The target was a DUF3883 domain-containing protein from Sphingomonadaceae.

Target sequence: MIEDVPVAGLPPREAGQQTARKAVQVLLAKDARYHCPTGIERKALLVGYAMRGMTLYGAAFDVLRLNHPIALTDAEAIARSIDAITVCEIKSTNRANIGPELKGYMFNITAAEHLTAQSVGARYRFVFVSTVTGEHCEMSLNEVFGRARGMYPAWHIRF

Starting minibinder sequence: NYYLEKLRELKKLAPDNEKLSEEIEDIIIQIEYFEKKGIPFSPKIEKEVEKHIRYFEREVAAQ

Here is the predicted structure of the unmutated complex.
Amino acid sequence: MIEDVPVAGLPPREAGQQTARKAVQVLLAKDARYHCPTGIERKALLVGYAMRGMTLYGAAFDVLRLNHPIALTDAEAIARSIDAITVCEIKSTNRANIGPELKGYMFNITAAEHLTAQSVGARYRFVFVSTVTGEHCEMSLNEVFGRARGMYPAWHIRF
Amino acid sequence: NYYLEKLRELKKLAPDNEKLSEEIEDIIIQIEYFEKKGIPFSPKIEKEVEKHIRYFEREVAAQ
């Protein structure tokens, strides 16, 4: 029996870009707690987390999940309310079914995402979203590692 | 500030790497805020900054 799950043939670049944008739109429409920060809000988030001894990279997250409204242009307000914020990186797919255990799914974590996850901890989460069905789930880095059936080093090869 | 000097030098060494340059700038922004407000680095913040500088150094060396 063949049990390896090959990396799916990459969709055209346009389809991949559209899939990621669609995943954000789907998530924001389904749950009002999620918020896509503006550029000004992203800068304030970097500072607010740094005030609490944590590091964010702007490109290592897509959206926030907020337990209550927060003045996101105010770094001190962010730092005071940091426990009400979950920082989310969206991992999108155009597959119809993610499955409850992400069975057979393979995805990459960038170095900046890994570093941010280590710094922020349980309130940094990956959100896996199907653009076809709207199905999604959240996992922290620790939950990802607890479910992983294999981890492979990323090889950056230049010619 | 030692860390700012280091980070600015690393940014100069990766002029064509837009992703890495933005990541370095994200850390610079955080440290510049601390300098502006006169907030000293705690040992925890210093350890975080050093971890990220080491990541940047590896990325610069790999380019």
């Amino acid at each position: 029996m063949i049990e390896d799950v090959p990396v799916a043939g990459l969709p055209p670049r346009e389809a991949g870009q559209q899939t990621a944008r669609k995943a954000v739109q789907v998530l924001l429409a389904k749950d009002a707690r999620y918020h896509c920060p503006t550029g000004i809000e992203r800068k304030a988030l970097l500072v607010g987390y740094a005030m609490r001894g944590m590091t964010l990279y702007g490109a290592a997250f897509d959206v926030l999940r907020l337990n209550h409204p927060i003045a996101l242009t105010d770094a001190e307000a962010i730092a005071r309310s940091i426990d009400a914020i979950t920082v989310c990186e969206i991992k999108s797919t155009n597959r119809a079914n993610i499955g409850p255990e992400l069975k057979g799914y393979m995805f990459n974590i960038t170095a900046a995402e890994h570093l941010t996850a280590q710094s922020v901890g349980a309130r940094y989460r990956f959100v896996f979203v199907s653009t076809v069905t709207g199905e999604h789930c959240e996992m922290s880095l620790n939950e990802v590692f607890g479910r992983a059936r294999g981890m492979y080093p990323a090889w950056h090869i230049r010619f | 500030n030692y860390y700012l000097e280091k980070l600015r030098e690393l940014k100069k060494l990766a002029p064509d790497n837009e992703k890495l340059s933005e990541e370095i700038e994200d850390i610079i922004i955080q440290i510049e805020y601390f300098e502006k407000k006169g907030i000293p680095f705690s040992p925890k913040i210093e350890k975080e900054v050093e971890k990220h500088i080491r990541y940047f150094e590896r990325e610069v060396a790999a380019q």

All structures and binding outcomes were predictions drawn from modelled interfaces, not measurements.

In terms of predicted binding, Q30S/E48K was a large step backward from the starting design, which served as the first baseline. The binder's Gln30 had rested against target Leu46 and Ala50 and hydrogen-bonded to the backbone of Leu56, while its Glu48 had bonded to target Ser119. The variant could not be placed reliably on the target. Serine's shorter reach or the reversed charge at position 48 could each have been responsible.

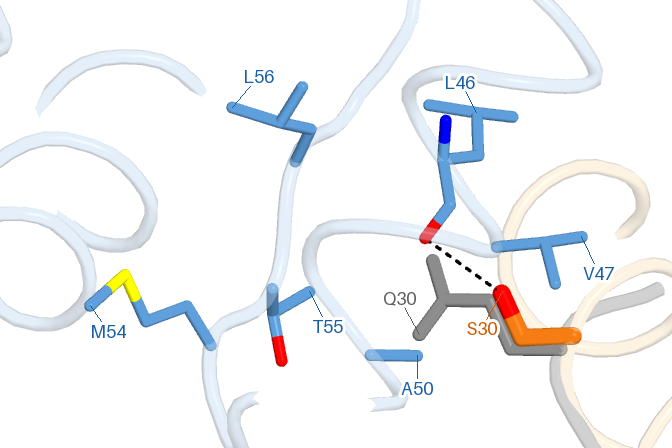
The Q30S swap, with the old side chain in gray, the new one in orange and target residues, including Leu46, Ala50 and Leu56, in blue. Here and below, any dashes link polar atoms that lie close in one sampled model; the discussion ignores those that don't recur across predictions.

With the starting design as the baseline, D26S sharply lowered predicted affinity. Asp26, in the binder's second helix, had lain against target Leu46 and Tyr57 and hydrogen-bonded to the backbone of Gly58. No dependable binding arrangement emerged with serine, suggesting that this version of the interface relied on the aspartate.

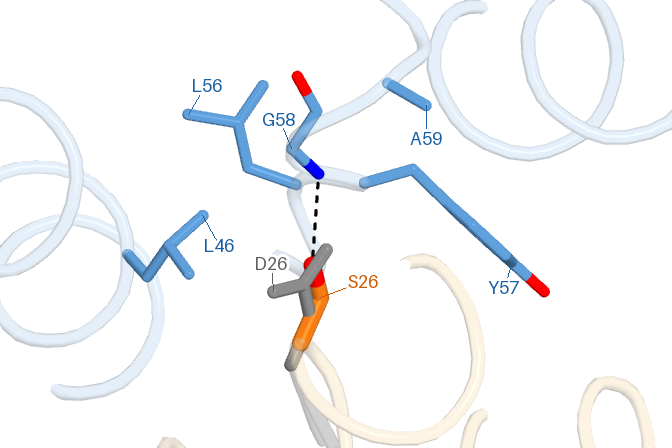
The D26S swap beside target Leu46, Tyr57 and Gly58.

The D26N/Q30Y design was compared with the baseline, and its computed binding was judged far worse. Both swaps altered binder residues that had bonded to the target backbone, and the modelled complex became uncertain. Asparagine removed a charge and tyrosine put a bulky ring in place of a flexible amide, but their effects could not be separated.

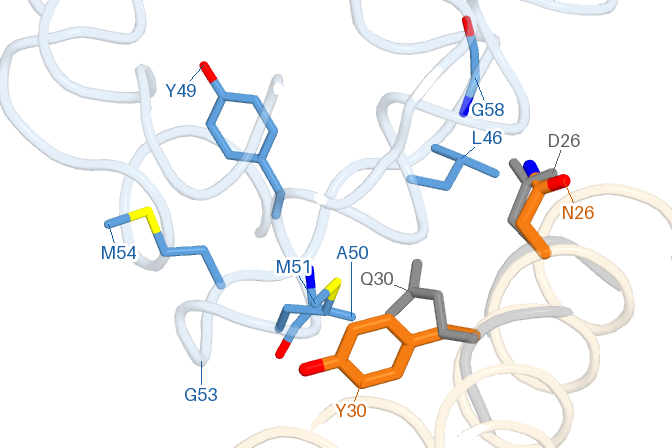
D26N/Q30Y laid onto the earlier design's pose, near target Leu46, Ala50, Met54 and Gly58.

For modelled binding, I27L/H52Y was a major setback. The binder's Ile27 and His52 had both touched target Tyr57, and the histidine had also hydrogen-bonded to it and to target Thr55. The variant had no convincing position on the target. A larger ring at 52 may have crowded this patch, although leucine's different branching could also have mattered.

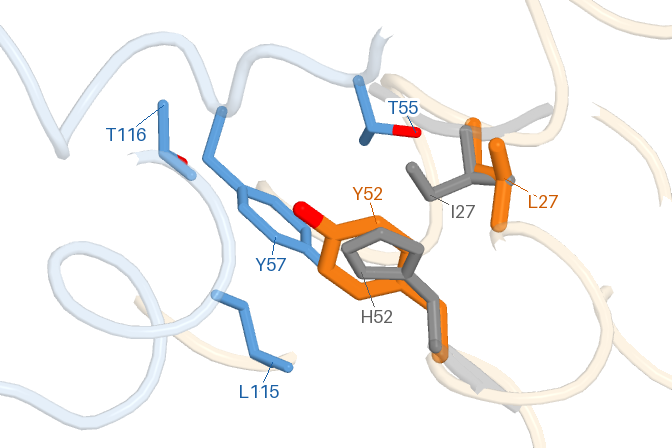
I27L/H52Y laid onto the earlier design's pose, near target Thr55, Tyr57 and Leu115.

Relative to the baseline, E23F/E48T greatly reduced expected affinity. The binder's Glu23 had leaned on target Tyr57 and Ala112, and its Glu48 had reached target Ser119. Phenylalanine may have been too bulky, or threonine too short, but no trustworthy complex was available to decide between them.

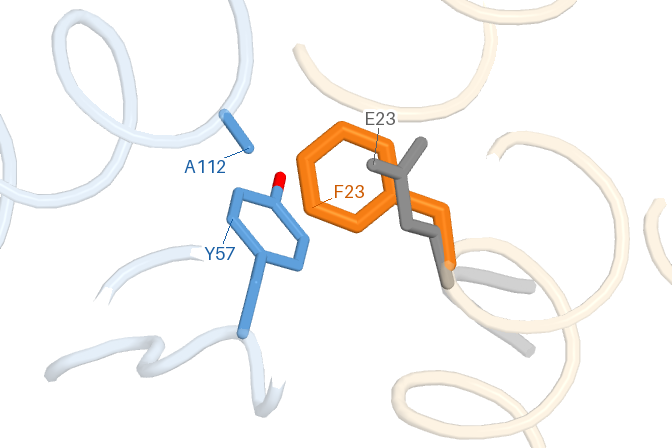
The E23F swap beside target Tyr57 and Ala112.

When K44I/F56M was assessed against the baseline, its predicted binding was worse. In the binder's third helix, Lys44 had contacted target Gly53, and Phe56 had met target Tyr57. Losing an aromatic partner for that tyrosine was a plausible cost, though the variant's placement was uncertain and neither swap was tried alone.

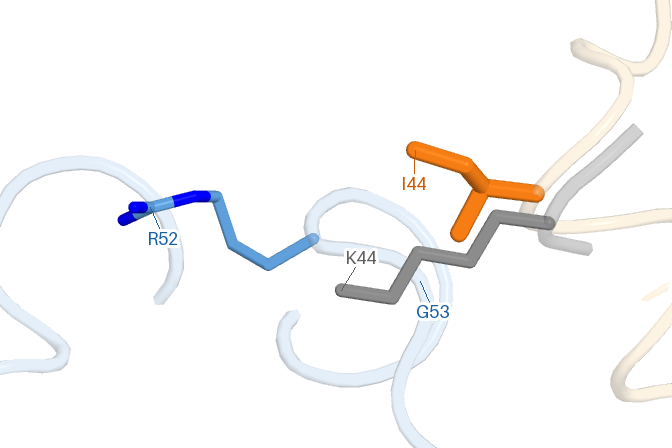
The K44I swap beside target Arg52 and Gly53.

In terms of predicted binding, D26S/I45F was an improvement, and it became the baseline. The binder's Ile45 had only grazed target Ala50 and Gly53, whereas Phe45 lay against both and extended to Met54 and Thr55. Binder Ser26 kept the aspartate's contacts. Elsewhere, binder Ile29 reached target Leu46 and binder Gln30 gained hydrogen bonds to the target backbone at Leu46 and Met54, while binder Phe34 and Lys44 lost their packing against target Met51 and Gly53, respectively. Since D26S alone had been very unfavorable, the gain pointed to Phe45, whose broad ring probably covered surface that isoleucine could not reach.

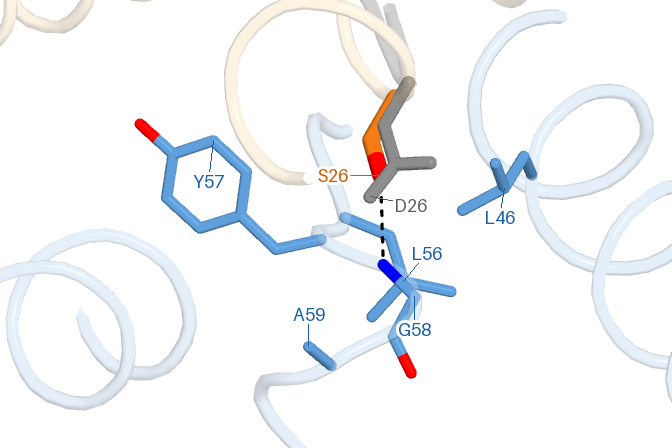
The D26S swap of D26S/I45F, beside target Leu46, Tyr57 and Gly58.

Against this new baseline, E48N lowered computed affinity. The binder's Asn48 kept the hydrogen bond to target Ser119 and added one to the Gly53 backbone, but gave up glutamate's packing on Ser119. Although some packing appeared elsewhere, the recently gained contacts of binder Ile29 and Gln30 disappeared. The local bond may therefore have come at the expense of the second helix's fit.

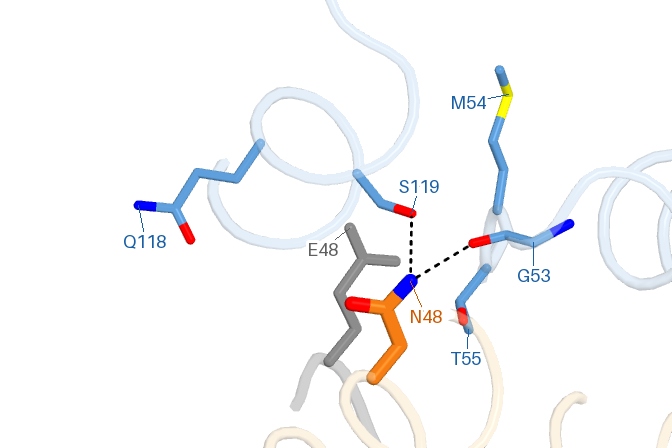
The E48N swap beside target Gly53, Thr55 and Ser119.

The E48N/E50K design was weighed against the same baseline, and its modelled binding was judged far worse. Binder Asn48 again bonded to target Gly53 and Ser119, and binder Gln30 again lost its bonds to the target's Leu46 and Met54 backbone. Position 50 had no lasting contact with either side chain, so direct contacts did not explain why lysine deepened the loss.

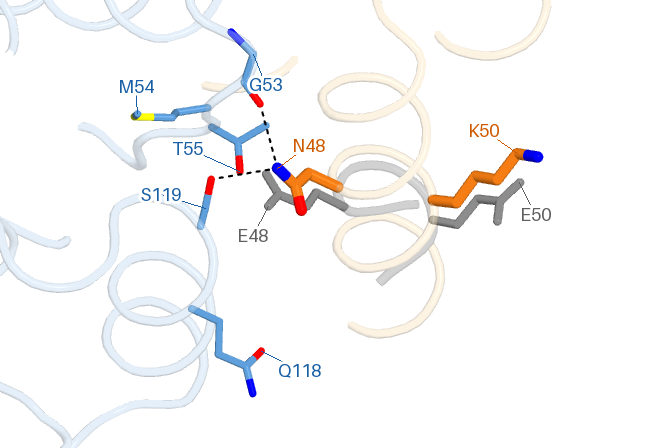
E48N/E50K shown with target Gly53, Thr55 and Ser119.

For predicted binding, E48N/H52S was a large advance, and both swaps were carried forward. The binder's Ser52 kept a hydrogen bond to target Tyr57 while shedding histidine's other contacts, including those with target Thr55 and Leu115. Binder Asn48 lay against Thr55 and bonded to the target's Gly53 backbone instead of Ser119. Because E48N alone had been unfavorable, H52S made the difference, perhaps by leaving room for asparagine to settle against the target loop. Whether serine would have helped without Asn48 was not tested.

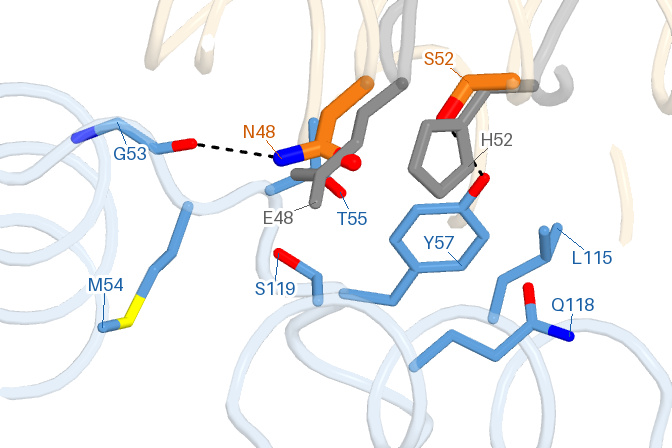
E48N/H52S beside target Gly53, Thr55, Tyr57 and Leu115.

With that design as the baseline, K44E/K47R steeply lowered expected affinity. Binder Glu44 touched target Gly53 as lysine had, and position 47 stayed out of steady contact. Contacts shifted along the binder's second helix, which gained target Ala59 but lost packing between Ser26 and target Tyr57, Ile27 and target Thr55, and Ile29 and target Leu46. The charge reversal may have altered how the binder sat, but the local contacts gave no clear cause.

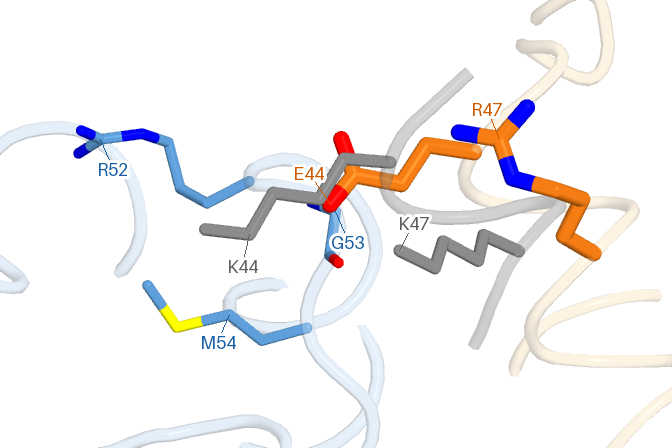
K44E/K47R shown with target Arg52, Gly53 and Met54.

Set against the baseline, N48T was predicted to bind far worse. The binder's Asn48 had bonded to the backbone of target Gly53 and rested on Thr55, and with threonine no reliable complex was found. Threonine is shorter, branches close to the backbone and lacks an amide, so it probably could not reproduce that geometry.

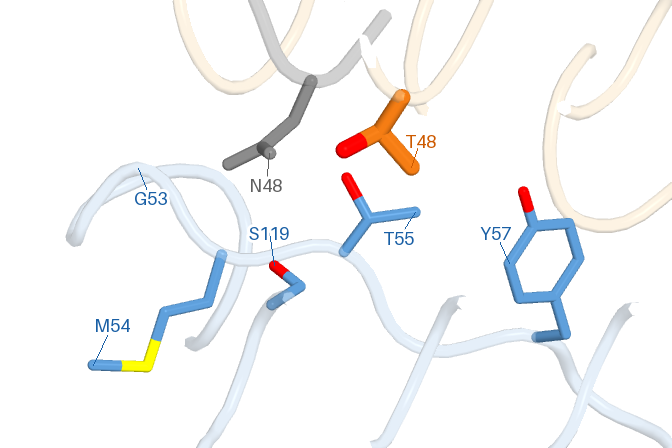
The N48T swap beside target Gly53, Thr55 and Ser119.

In terms of computed binding, E25Q was an improvement, and it joined the baseline. Neither glutamate nor glutamine at this position in the binder's second helix touched the target consistently. Removing a negative charge may have helped indirectly, but the contacts did not account for the gain.

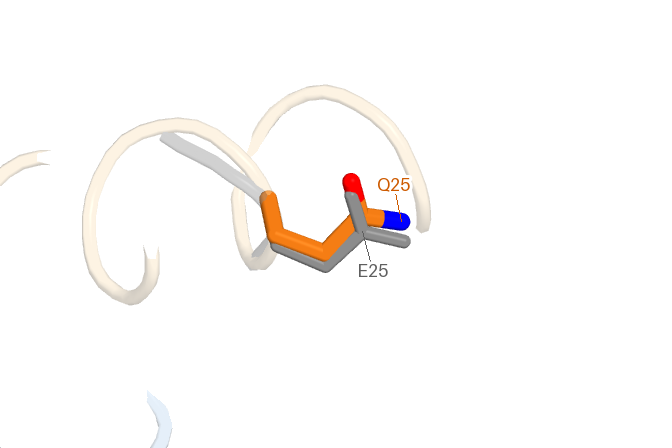
The E25Q swap, with no target residue close enough to be drawn.

The E5D swap kept predicted affinity at about the baseline level and was not retained. Position 5 lay in the binder's first helix, away from the target, and aspartate preserved the charge while shortening a side chain that had no steady role at the interface.

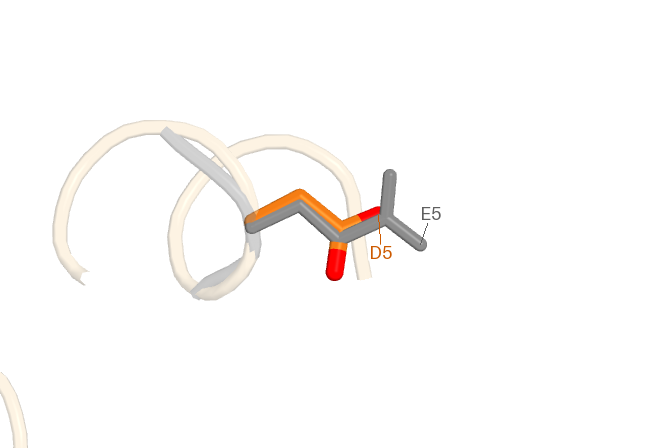
The E5D swap, with no target residue near enough to appear.

The I31V/F41L design was compared with the baseline, and its modelled binding was judged better, so both swaps were kept. Binder position 31, in the second helix, and position 41, in a loop, made no sustained target contact before or after. The smaller hydrophobic side chains might have adjusted the binder's own packing, but the interface offered no explanation and neither swap could be credited alone.

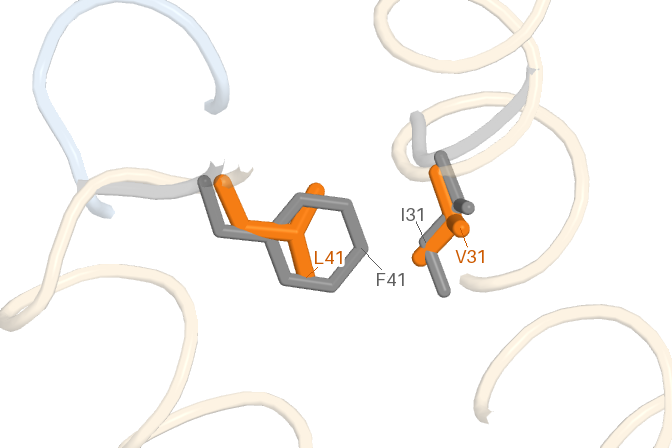
I31V/F41L, with no target residue close enough to be shown.

For expected binding, F56P was a large step backward. The binder's Phe56 had lain against target Tyr57, and the proline variant could not be positioned with confidence. Proline removed the aromatic ring and cannot donate the backbone hydrogen bond that a helix needs, so it may have cost both the contact and the shape of the third helix.

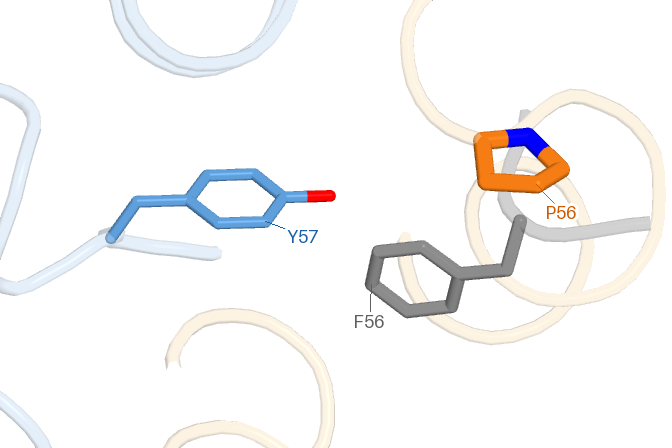
F56P laid onto the earlier design's pose, beside target Tyr57.

Relative to the baseline, K19M/A61V left computed affinity roughly unchanged and was not adopted. The binder's Lys19 had only brushed target Thr110, and Met19 made no steady contact. Binder position 61 did not engage the target with either residue, so little appeared to be at stake.

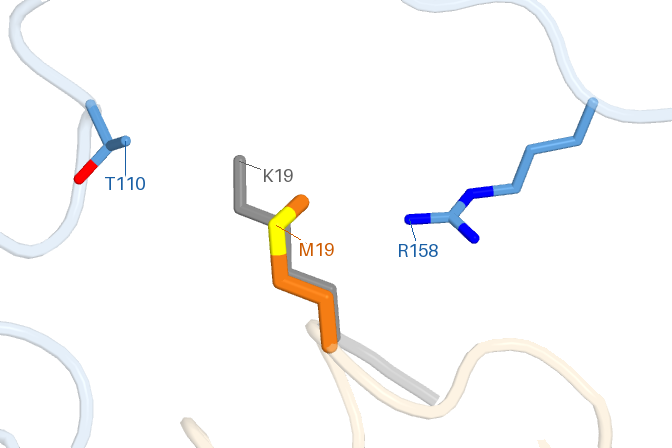
The K19M swap shown with target Thr110 and Arg158.

When V49M/Q63E was assessed, its predicted binding was about equivalent, and the baseline stood. Binder Met49, like valine, scarcely reached target Thr55. The binder's terminal Glu63 formed a salt bridge with target Arg158, which glutamine had only skimmed, and its Phe45 gained a backbone hydrogen bond to target Gly53. A salt bridge at a mobile chain end competes with water, which may explain why it brought no evident benefit.

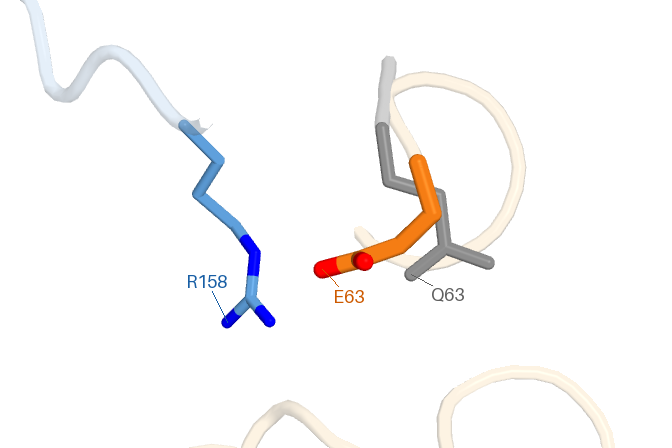
The Q63E swap beside target Arg158.

In terms of modelled binding, Y33I/Q63M was neither a clear gain nor a clear loss, and it was not kept. Binder Ile33 retained tyrosine's contact with target Val47 but not with Met51. Binder Met63 made a backbone hydrogen bond to target Arg158, and binder Gln30 added packing against target Leu56. These changes were either minor or offset one another.

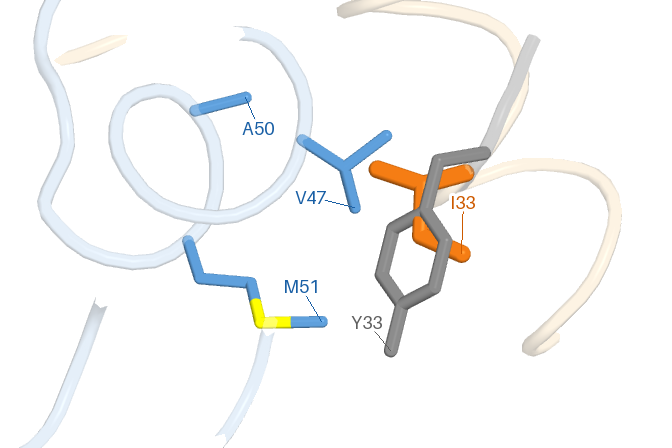
The Y33I swap beside target Val47, Ala50 and Met51.

The best design overall carried E25Q/D26S/I31V/F41L/I45F/E48N/H52S. It was predicted to bind far better than the starting design, and its interface was modelled with confidence.

Final sequence: NYYLEKLRELKKLAPDNEKLSEEIQSIIIQVEYFEKKGIPLSPKFEKNVEKSIRYFEREVAAQ

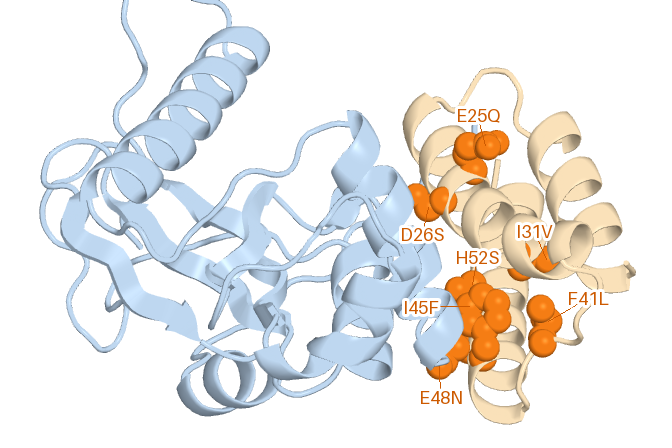
The whole final complex, with the target in pale blue, the binder in pale orange and the side chains that differ from the start as orange spheres.

Taken together, the predictions favored a binder whose second and third helices covered the target loop from Gly53 to Gly58 and the neighboring helical surface around Leu46 and Ala50. They favored a broad aromatic side chain at binder position 45, spanning target Ala50 and Gly53 through Thr55, and polar groups able to bond to the target backbone: glutamine at 30, asparagine at 48 when paired with a small serine at 52, and a short side chain at 26, where serine was tolerated once Phe45 was present. In the best model, the binder's Glu23, Ser26, Ile27, Ser52 and Phe56 surrounded target Tyr57, while its Ile29, Tyr33, Phe34 and Tyr55 packed against the target's helices. Binder Gln25 and the Val31 and Leu41 pair were also favored, without steady target contacts.

The predictions argued against proline at binder position 56, threonine at 48 and, alongside Asn48, lysine at 50. Less certainly, because the swaps came in pairs, they disfavored replacing the binder's Gln30 or Lys44 and placing large aromatic rings at 23 or 52. Designs with new bonds from the chain end to target Arg158 showed no predicted advantage. Swaps were best judged in combination, since D26S and E48N each lowered predicted affinity alone, yet both belonged to the best design.